The target is a DUF3244 domain-containing protein from Bacteroides muris, or possibly one domain of it: MKLLLIVLSALLFSSNLSAKDIKIELTEIKHSTNDRSVFLIPTVIHDGNNLHFVSDVPLANLQILIKDNIGKIISIQEIALLPKQPYSYDIGNLESGTYILELNNGKHKYQGYFEVK

The starting design is a 94-residue minibinder: QNSPTFKDVVKEIKKLLKELPDDELKKIYEEFEKAADKKDIKDYVKAMKKFLKKEGKDEQVKFIEKNKDDDKIIYNLFVNVLQILLELVEKRLQ

Predicted starting complex, target first:
């Protein structure tokens, strides 16, 4: 009985620890058939408190647009990223709900979704 | 009076870089990439200023001089140029 409770508690605790970082899936919503590069957008990681924008290549003039689920603009920013220098956006004060992330690199526009709990 | 914007300066730099031979373009790209790893960004922007002066781009040089102590502008200029170099290298050296 007591050993089973210890094992069950450890399993529940471990599953809670493993769910922190979520890669946001980005889908291109406009593209050119002549442009085959996917390295022109960052990887975006949601860790519960921040969105982290990470790139292995230089990204200039990256437009970041965050909207709520009805399309209200929460934030508009333009940033530049070097490799090894991620940009972080604080989402810890946003109300619970689903949000839309749009990325525009001047050639292509991408869209993904994230949840704030 | 038409002073150049940041985007006007970047556009002129792109035009000049497009005119370089492939071997010179690749060499400059590699130097800028190394500068990004070592955080020598200001020195390579200063080298670009000397290049622009040699090419007679006085308004673009004045823009860089006006903004040389603004780390955000210098960082953004460097990232724009490094991205241009990467795009040109990838297109021409395939």
């Amino acid at each position: 009985m007591k050993l089973l409770l210890i094992v069950l508690s450890a399993l529940l605790f471990s599953s809670n620890l493993s769910a922190k970082d979520i890669k946001i899936e980005l889908t291109e919503i406009k593209h050119s058939t002549n442009d085959r590069s996917v390295f022109l957008i960052p990887t975006v990681i949601h860790d519960g408190n921040n969105l982290h924008f990470v790139s292995d290549v230089p990204l200039a003039n990256l437009q970041i647009l965050i909207k709520d689920n009805i399309g209200k603009i929460i934030s508009i920013q333009e940033i530049a990223l070097l490799p090894k220098q991620p940009y972080s956006y604080d989402i810890g004060n946003l109300e619970s709900g689903t949000y839309i992330l749009e990325l525009n690199n001047g050639k292509h526009k991408y869209q993904g979704y994230f949840e704030v709990k | 009076q038409n002073s150049p914007t940041f985007k006007d300066v970047v556009k002129e730099i792109k035009k000049l870089l497009k005119e370089l031979p492939d071997d010179e373009l690749k060499k400059i790209y590699e130097e800028f990439e190394k500068a990004a790893d070592k955080k020598d960004i200001k020195d390579y922007v200063k080298a670009m200023k000397k290049f622009l002066k040699k090419e007679g781009k006085d308004e673009q040089v004045k823009f860089i001089e006006k903004n040389k102590d603004d780390d955000k502008i210098i960082y953004n200029l460097f990232v724009n140029v490094l991205q241009i170099l990467l795009e040109l290298v990838e297109k021409r050296l395939q």

The site lies in the target's loops, chiefly V57 to N61 and A80 to Q85. It offers hydrophobic side chains, exposed backbone and a few polar groups. The binder meets it mainly through helix 5, at Y75, F78, V79, N80, L82, Q83 and L86, with A36 contributing from helix 2. Both chains have a leucine numbered 82.

All structures and binding effects here are computed, not measured. Each mutant is made from the baseline, meaning the best design so far, and compared with it.

In the model, do I41→L and V79→Q tighten or loosen the complex? They loosen it greatly, leaving no reliable pose. Binder I41, in helix 3, only grazes target L82, whereas V79 rests against target A60, A80 and L82. A polar amide probably suits that hydrophobic patch poorly, though the two replacements cannot be separated.

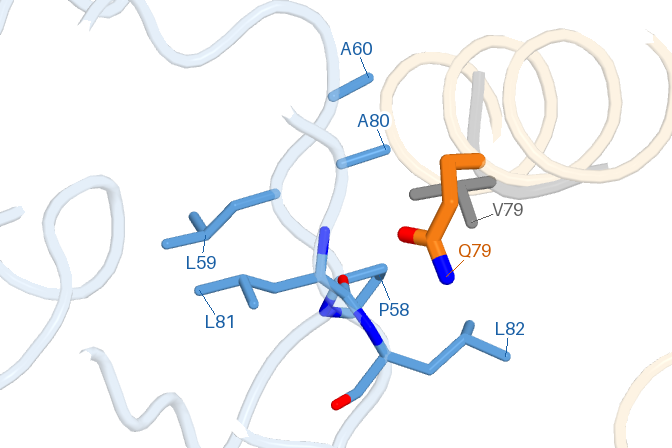
V79→Q laid onto the earlier pose near target A60, A80 and L82, with the old side chain gray, the new one orange and target residues blue. Dashes in these pictures mark polar contacts in a single prediction; the discussion ignores those that don't recur across predictions.

How does the mutant with E33→W and K39→R compare in predicted affinity? It far outperforms the baseline and takes its place. In helix 2, E33 has no steady contact, but tryptophan reaches target P58 and P83, and prolines make good partners for an aromatic face. In a binder loop, K39 only brushes target Q85, while arginine lies against it and hydrogen-bonds to the backbone of target K84. Binder L82 also gains target P83. Either replacement, or both, could account for the gain.

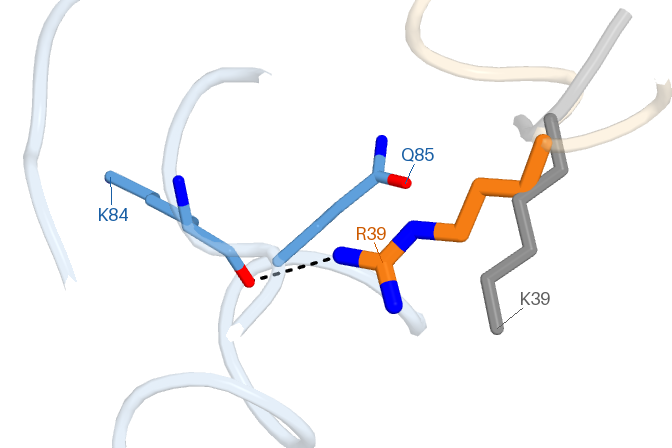
K39→R beside target K84 and Q85, with the old binder laid onto the new pose.

Do L17→I and V79→A weaken or strengthen the modelled grip? They weaken it sharply. Position 17, in helix 1, has no steady target contact with either residue. V79 now touches target P58 to A60 and A80 to L82, and alanine retains only A60. Binder R39 and Y75 lose hydrogen bonds to the backbone of target K84 and A80, respectively. New contacts, including a salt bridge from binder D37 to target K84, apparently do not compensate.

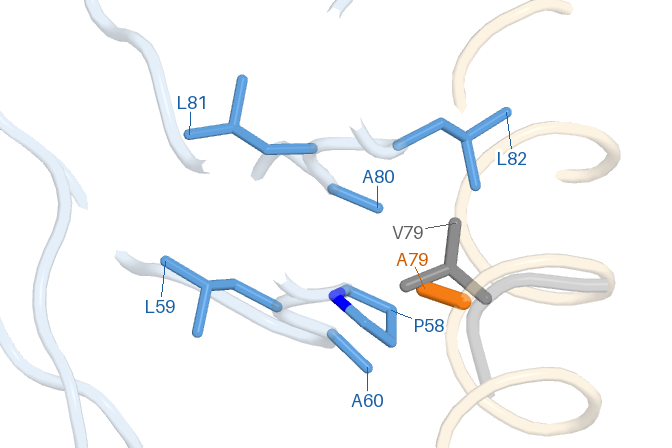
V79→A among target P58 to A60 and A80 to L82.

Would you keep or drop the mutant with F78→R and L82→F? Drop it, since predicted binding suffers badly and the binder cannot be placed with confidence. Binder F78 leans on target L82, and binder L82 sits against target P58 and P83. Arginine brings charge to a nonpolar contact, and phenylalanine may crowd the prolines.

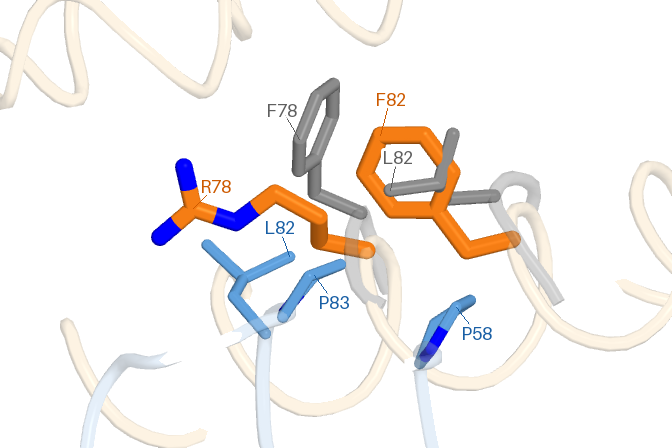
L82→F and F78→R laid onto the earlier pose near target P58, L82 and P83.

Does the mutant with A36→L and Y75→L at least match the baseline in predicted binding? No, it falls far short, with no dependable pose. Binder A36 touches target L82 and hydrogen-bonds through its backbone to target Q85, so a larger side chain may not fit. Y75 contacts target A80 and L82 and hydrogen-bonds to the backbone of both, which a leucine side chain cannot do.

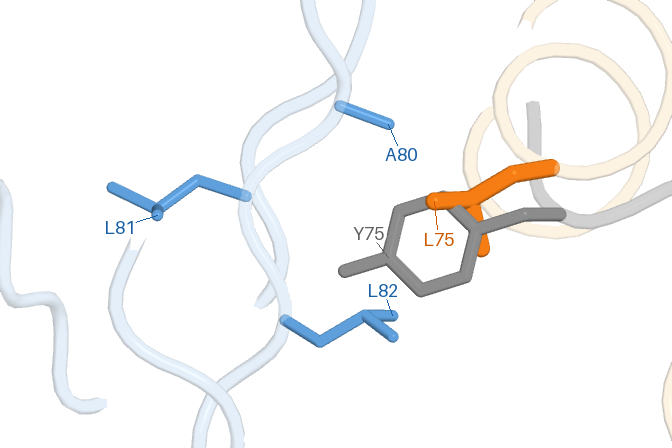
Y75→L beside target A80, L81 and L82.

What is the predicted outcome of R39→Q with Y75→I? Binding is impaired. Glutamine stays against target Q85 but loses the bond to the K84 backbone. Isoleucine still touches target L82 but gives up A80 and the tyrosine's hydrogen bonds. Binder N80 also leaves target A60 and N61. The loss of these polar anchors plausibly explains the decline.

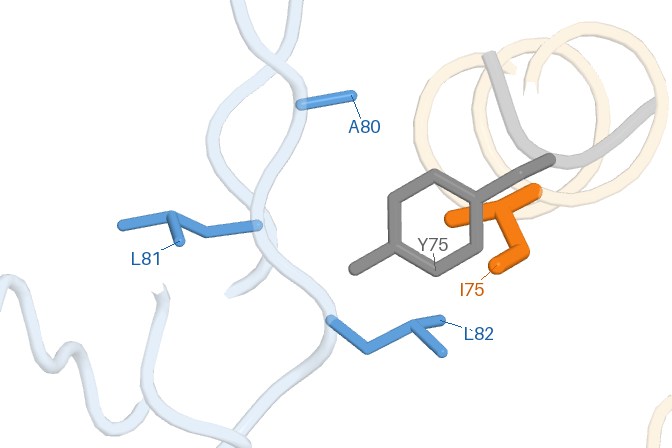
Y75→I beside target A80, L81 and L82.

Is the modelled complex tighter or looser with Y44→A and N80→S? It is much looser, and its arrangement becomes uncertain. Binder Y44, in helix 3, helps cover target L82, while N80 touches target A60 and hydrogen-bonds to N61. Both replacements are shorter and may fail to reach those partners.

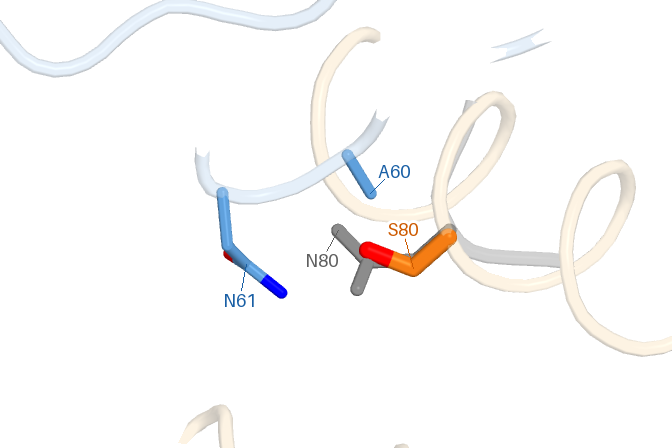
N80→S beside target A60 and N61.

How does the mutant with A36→H and F78→I compare in expected affinity? It falls well below the baseline and finds no convincing pose. Both original residues touch target L82. Histidine may be too bulky for the close approach at 36, and branched isoleucine lacks the broad face of phenylalanine.

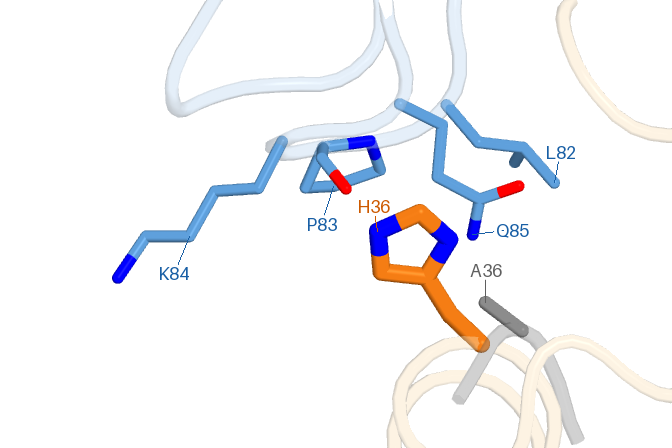
A36→H laid onto the earlier pose near target L82 to Q85.

Is the predicted grip weaker or stronger with A36→L and Q83→L? It is far weaker, with no trustworthy placement. Binder Q83 lies against target P58 and A60, and leucine changes its shape and removes its amide. All three mutants with a bulky residue at 36 fare badly, which suggests limited room, although each carries a second replacement.

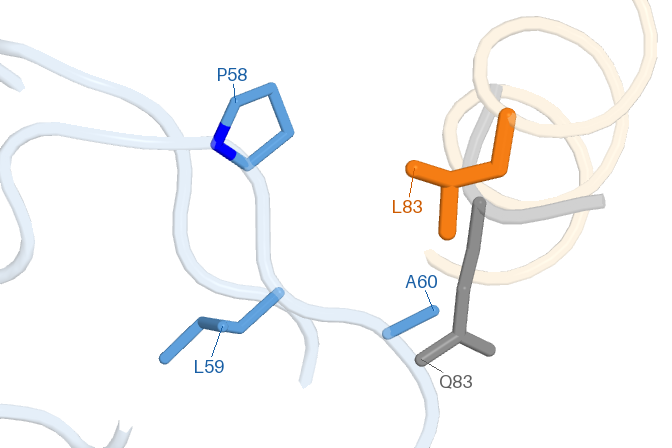
Q83→L beside target P58, L59 and A60.

Should the mutant with Y75→W and L86→Q be kept or dropped? Drop it, as computed binding falls steeply. Tryptophan touches target L82 and Q85 but loses A80 and the tyrosine's backbone bonds, so an aromatic ring alone seems insufficient. Binder L86 covers target V57 and P58, whereas the more polar glutamine keeps only P58. Neighbouring contacts shift too: binder L82 trades target P83 for target L82, and binder Q83 leaves target P58 while bonding to the A60 backbone.

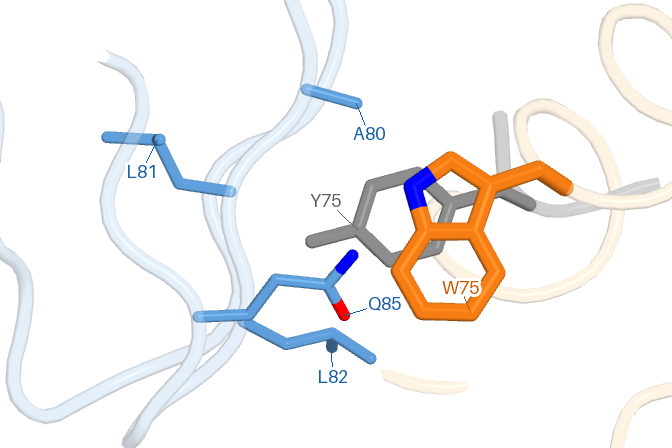
Y75→W near target A80, L81, L82 and Q85.

Does the mutant with V79→I and Q83→M reach the baseline's predicted affinity? No, it misses by a wide margin, and no pose is credible. Binder V79 is enclosed by both target loops, where even an extra methyl group might clash. Methionine has roughly the reach of Q83, which meets target P58 and A60, but lacks its polar tip.

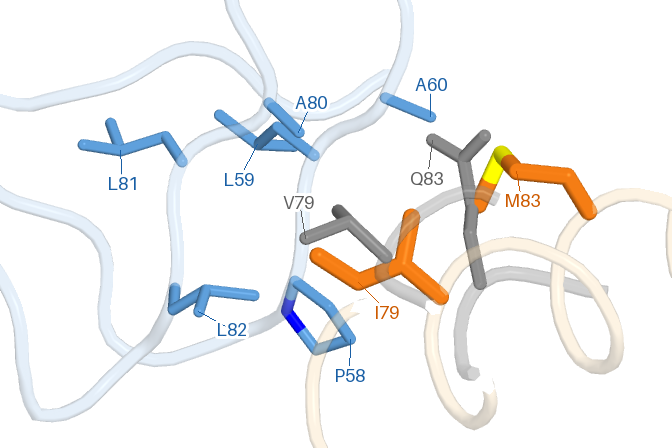
V79→I and Q83→M near target P58 to A60 and A80 to L82.

How is binding expected to respond to D37→E with R39→L? It is impaired. Binder D37, in helix 2, has no steady contact, and glutamate only skims target K84. Leucine rests on target K84 and Q85 but loses arginine's backbone bond. Binder Y75 gains target Q85, while binder L82 and Q83 lose target P83 and P58, respectively. Nonpolar contact at 39 appears to be an incomplete substitute for the bond.

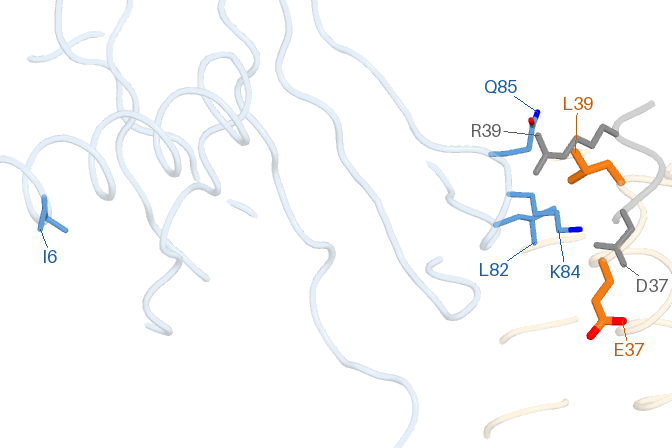
R39→L and D37→E near target I6, L82, K84 and Q85.

Do F78→M and N80→H tighten or loosen the computed complex? They loosen it. Histidine preserves asparagine's contact with target A60 and its bond to N61, and binder R39 adds a bond to target Q85. Methionine, however, makes no steady contact where F78 meets target L82, so the missing ring is the likelier cause.

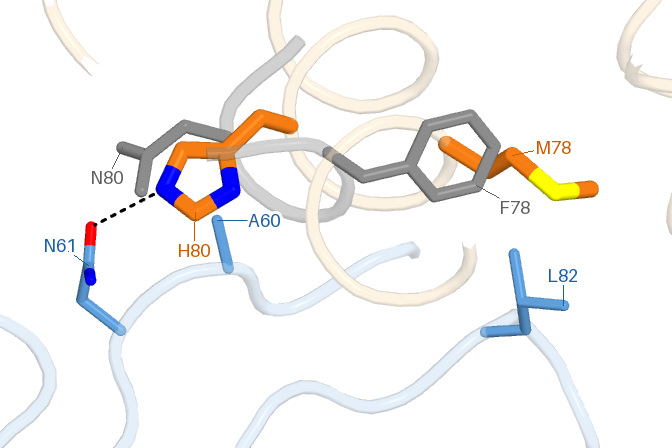
N80→H and F78→M near target A60, N61 and L82.

Where does the mutant with R39→I and V79→F stand in predicted affinity? It trails the baseline by far, without a well-defined pose. An isoleucine side chain cannot reproduce the bond from binder R39 to the backbone of target K84. Phenylalanine is probably too large for valine's place between the target loops.

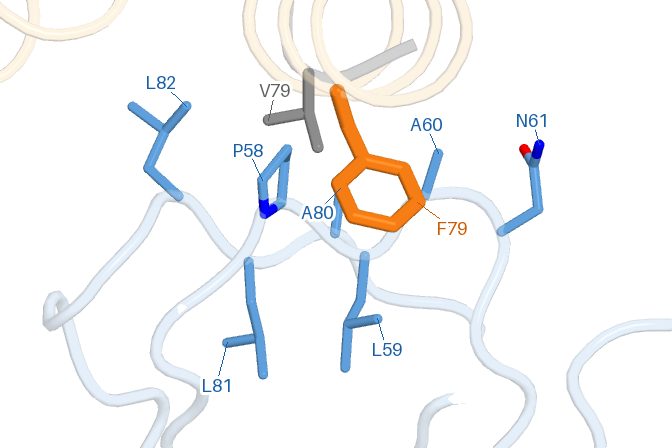
V79→F laid onto the earlier pose among target P58 to N61 and A80 to L82.

Do K34→A and A36→S weaken or strengthen the predicted grip? They strengthen it, and this mutant becomes the baseline. Position 34, in helix 2, has no steady target contact before or after. Serine keeps alanine's contact with target L82 and its backbone bond to target Q85, consistent with room for a small residue. The contacts do not explain the gain.

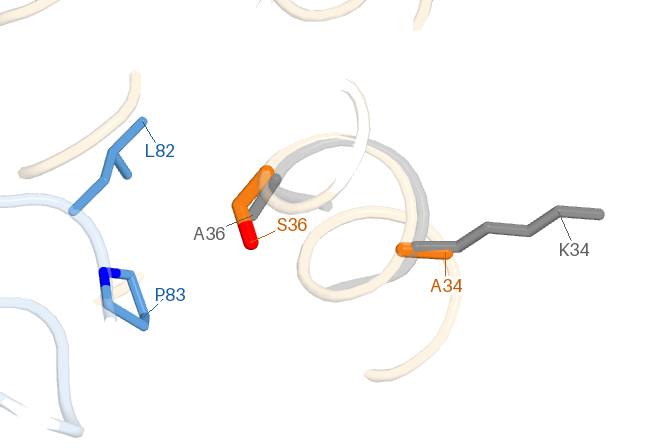
A36→S and K34→A near target L82 and P83.

Would you keep the mutant with R39→M and L82→N? No, modelled binding suffers severely and the pose is left in doubt. Methionine is long but lacks the donor groups with which binder R39 bonds to the backbone of target K84. Asparagine replaces binder L82 with a polar group facing target P58 and P83, probably a poor match for their rings.

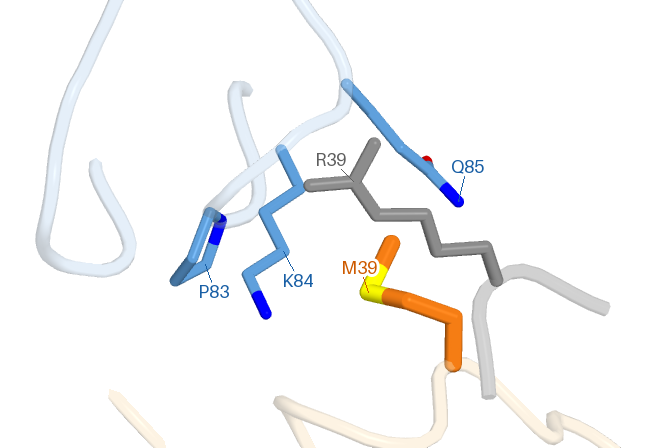
R39→M beside target P83, K84 and Q85.

Is the mutant with V79→A and L86→Y predicted to be at least as good as the baseline? Yes, it surpasses it, and both replacements are kept. Valine touches target A60, A80, L81 and L82, while alanine keeps only L82. Tyrosine covers target V57 and P58 as leucine does, perhaps more fully with its ring. Binder S36 loses target L82, and Y75 loses its bond to the backbone of target A80, so the contacts alone do not explain the improvement. V79→A fares badly alongside L17→I on an earlier baseline, suggesting that its effect depends on the accompanying changes.

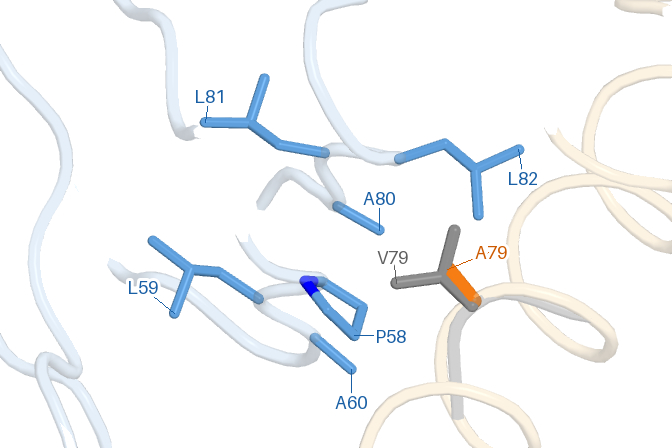
V79→A among target P58 to A60 and A80 to L82.

The best design carries E33→W, K34→A, A36→S, K39→R, V79→A and L86→Y. Its modelled interface is confident, and it is predicted to bind far better than the start: QNSPTFKDVVKEIKKLLKELPDDELKKIYEEFWAASDKRDIKDYVKAMKKFLKKEGKDEQVKFIEKNKDDDKIIYNLFANVLQILYELVEKRLQ

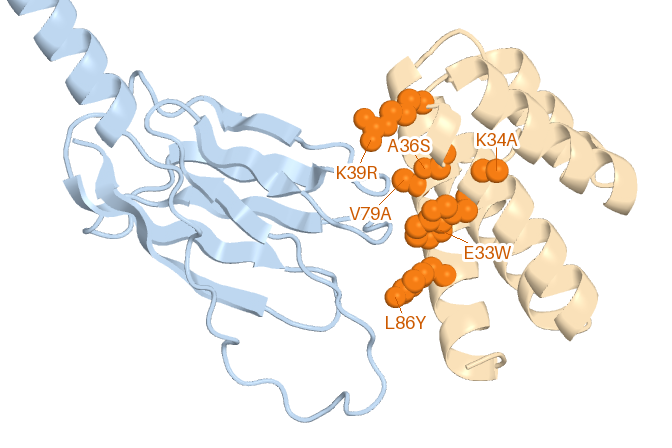
The whole final complex, with the target pale blue, the binder pale orange and side chains that differ from the start as orange spheres.

The predictions favor a binder that covers this target's hydrophobic loop residues and hydrogen-bonds to the backbone beside them. Because every mutant pairs two replacements, preferences at single positions remain inferences. Target L82 is best served by aromatic side chains at binder positions 44, 75 and 78. Target P58 and P83 suit binder W33 and L82, while target V57 and P58 suit tyrosine or leucine at binder position 86.

For polar anchors, the models favor binder Y75 against the backbone of target L82, R39 against that of target K84, and Q83 against that of target A60. Binder position 80 appears to need a side chain that can bond to target N61, such as asparagine.

Small residues are favored where the binder comes close: serine or alanine at 36, and valine or, in the right setting, alanine at 79. The predictions argue against bulk at those two positions, against charge or amides at binder positions 78, 79, 82 and 86, and against giving up the hydrogen bonds of R39 and Y75 for hydrophobic contact alone.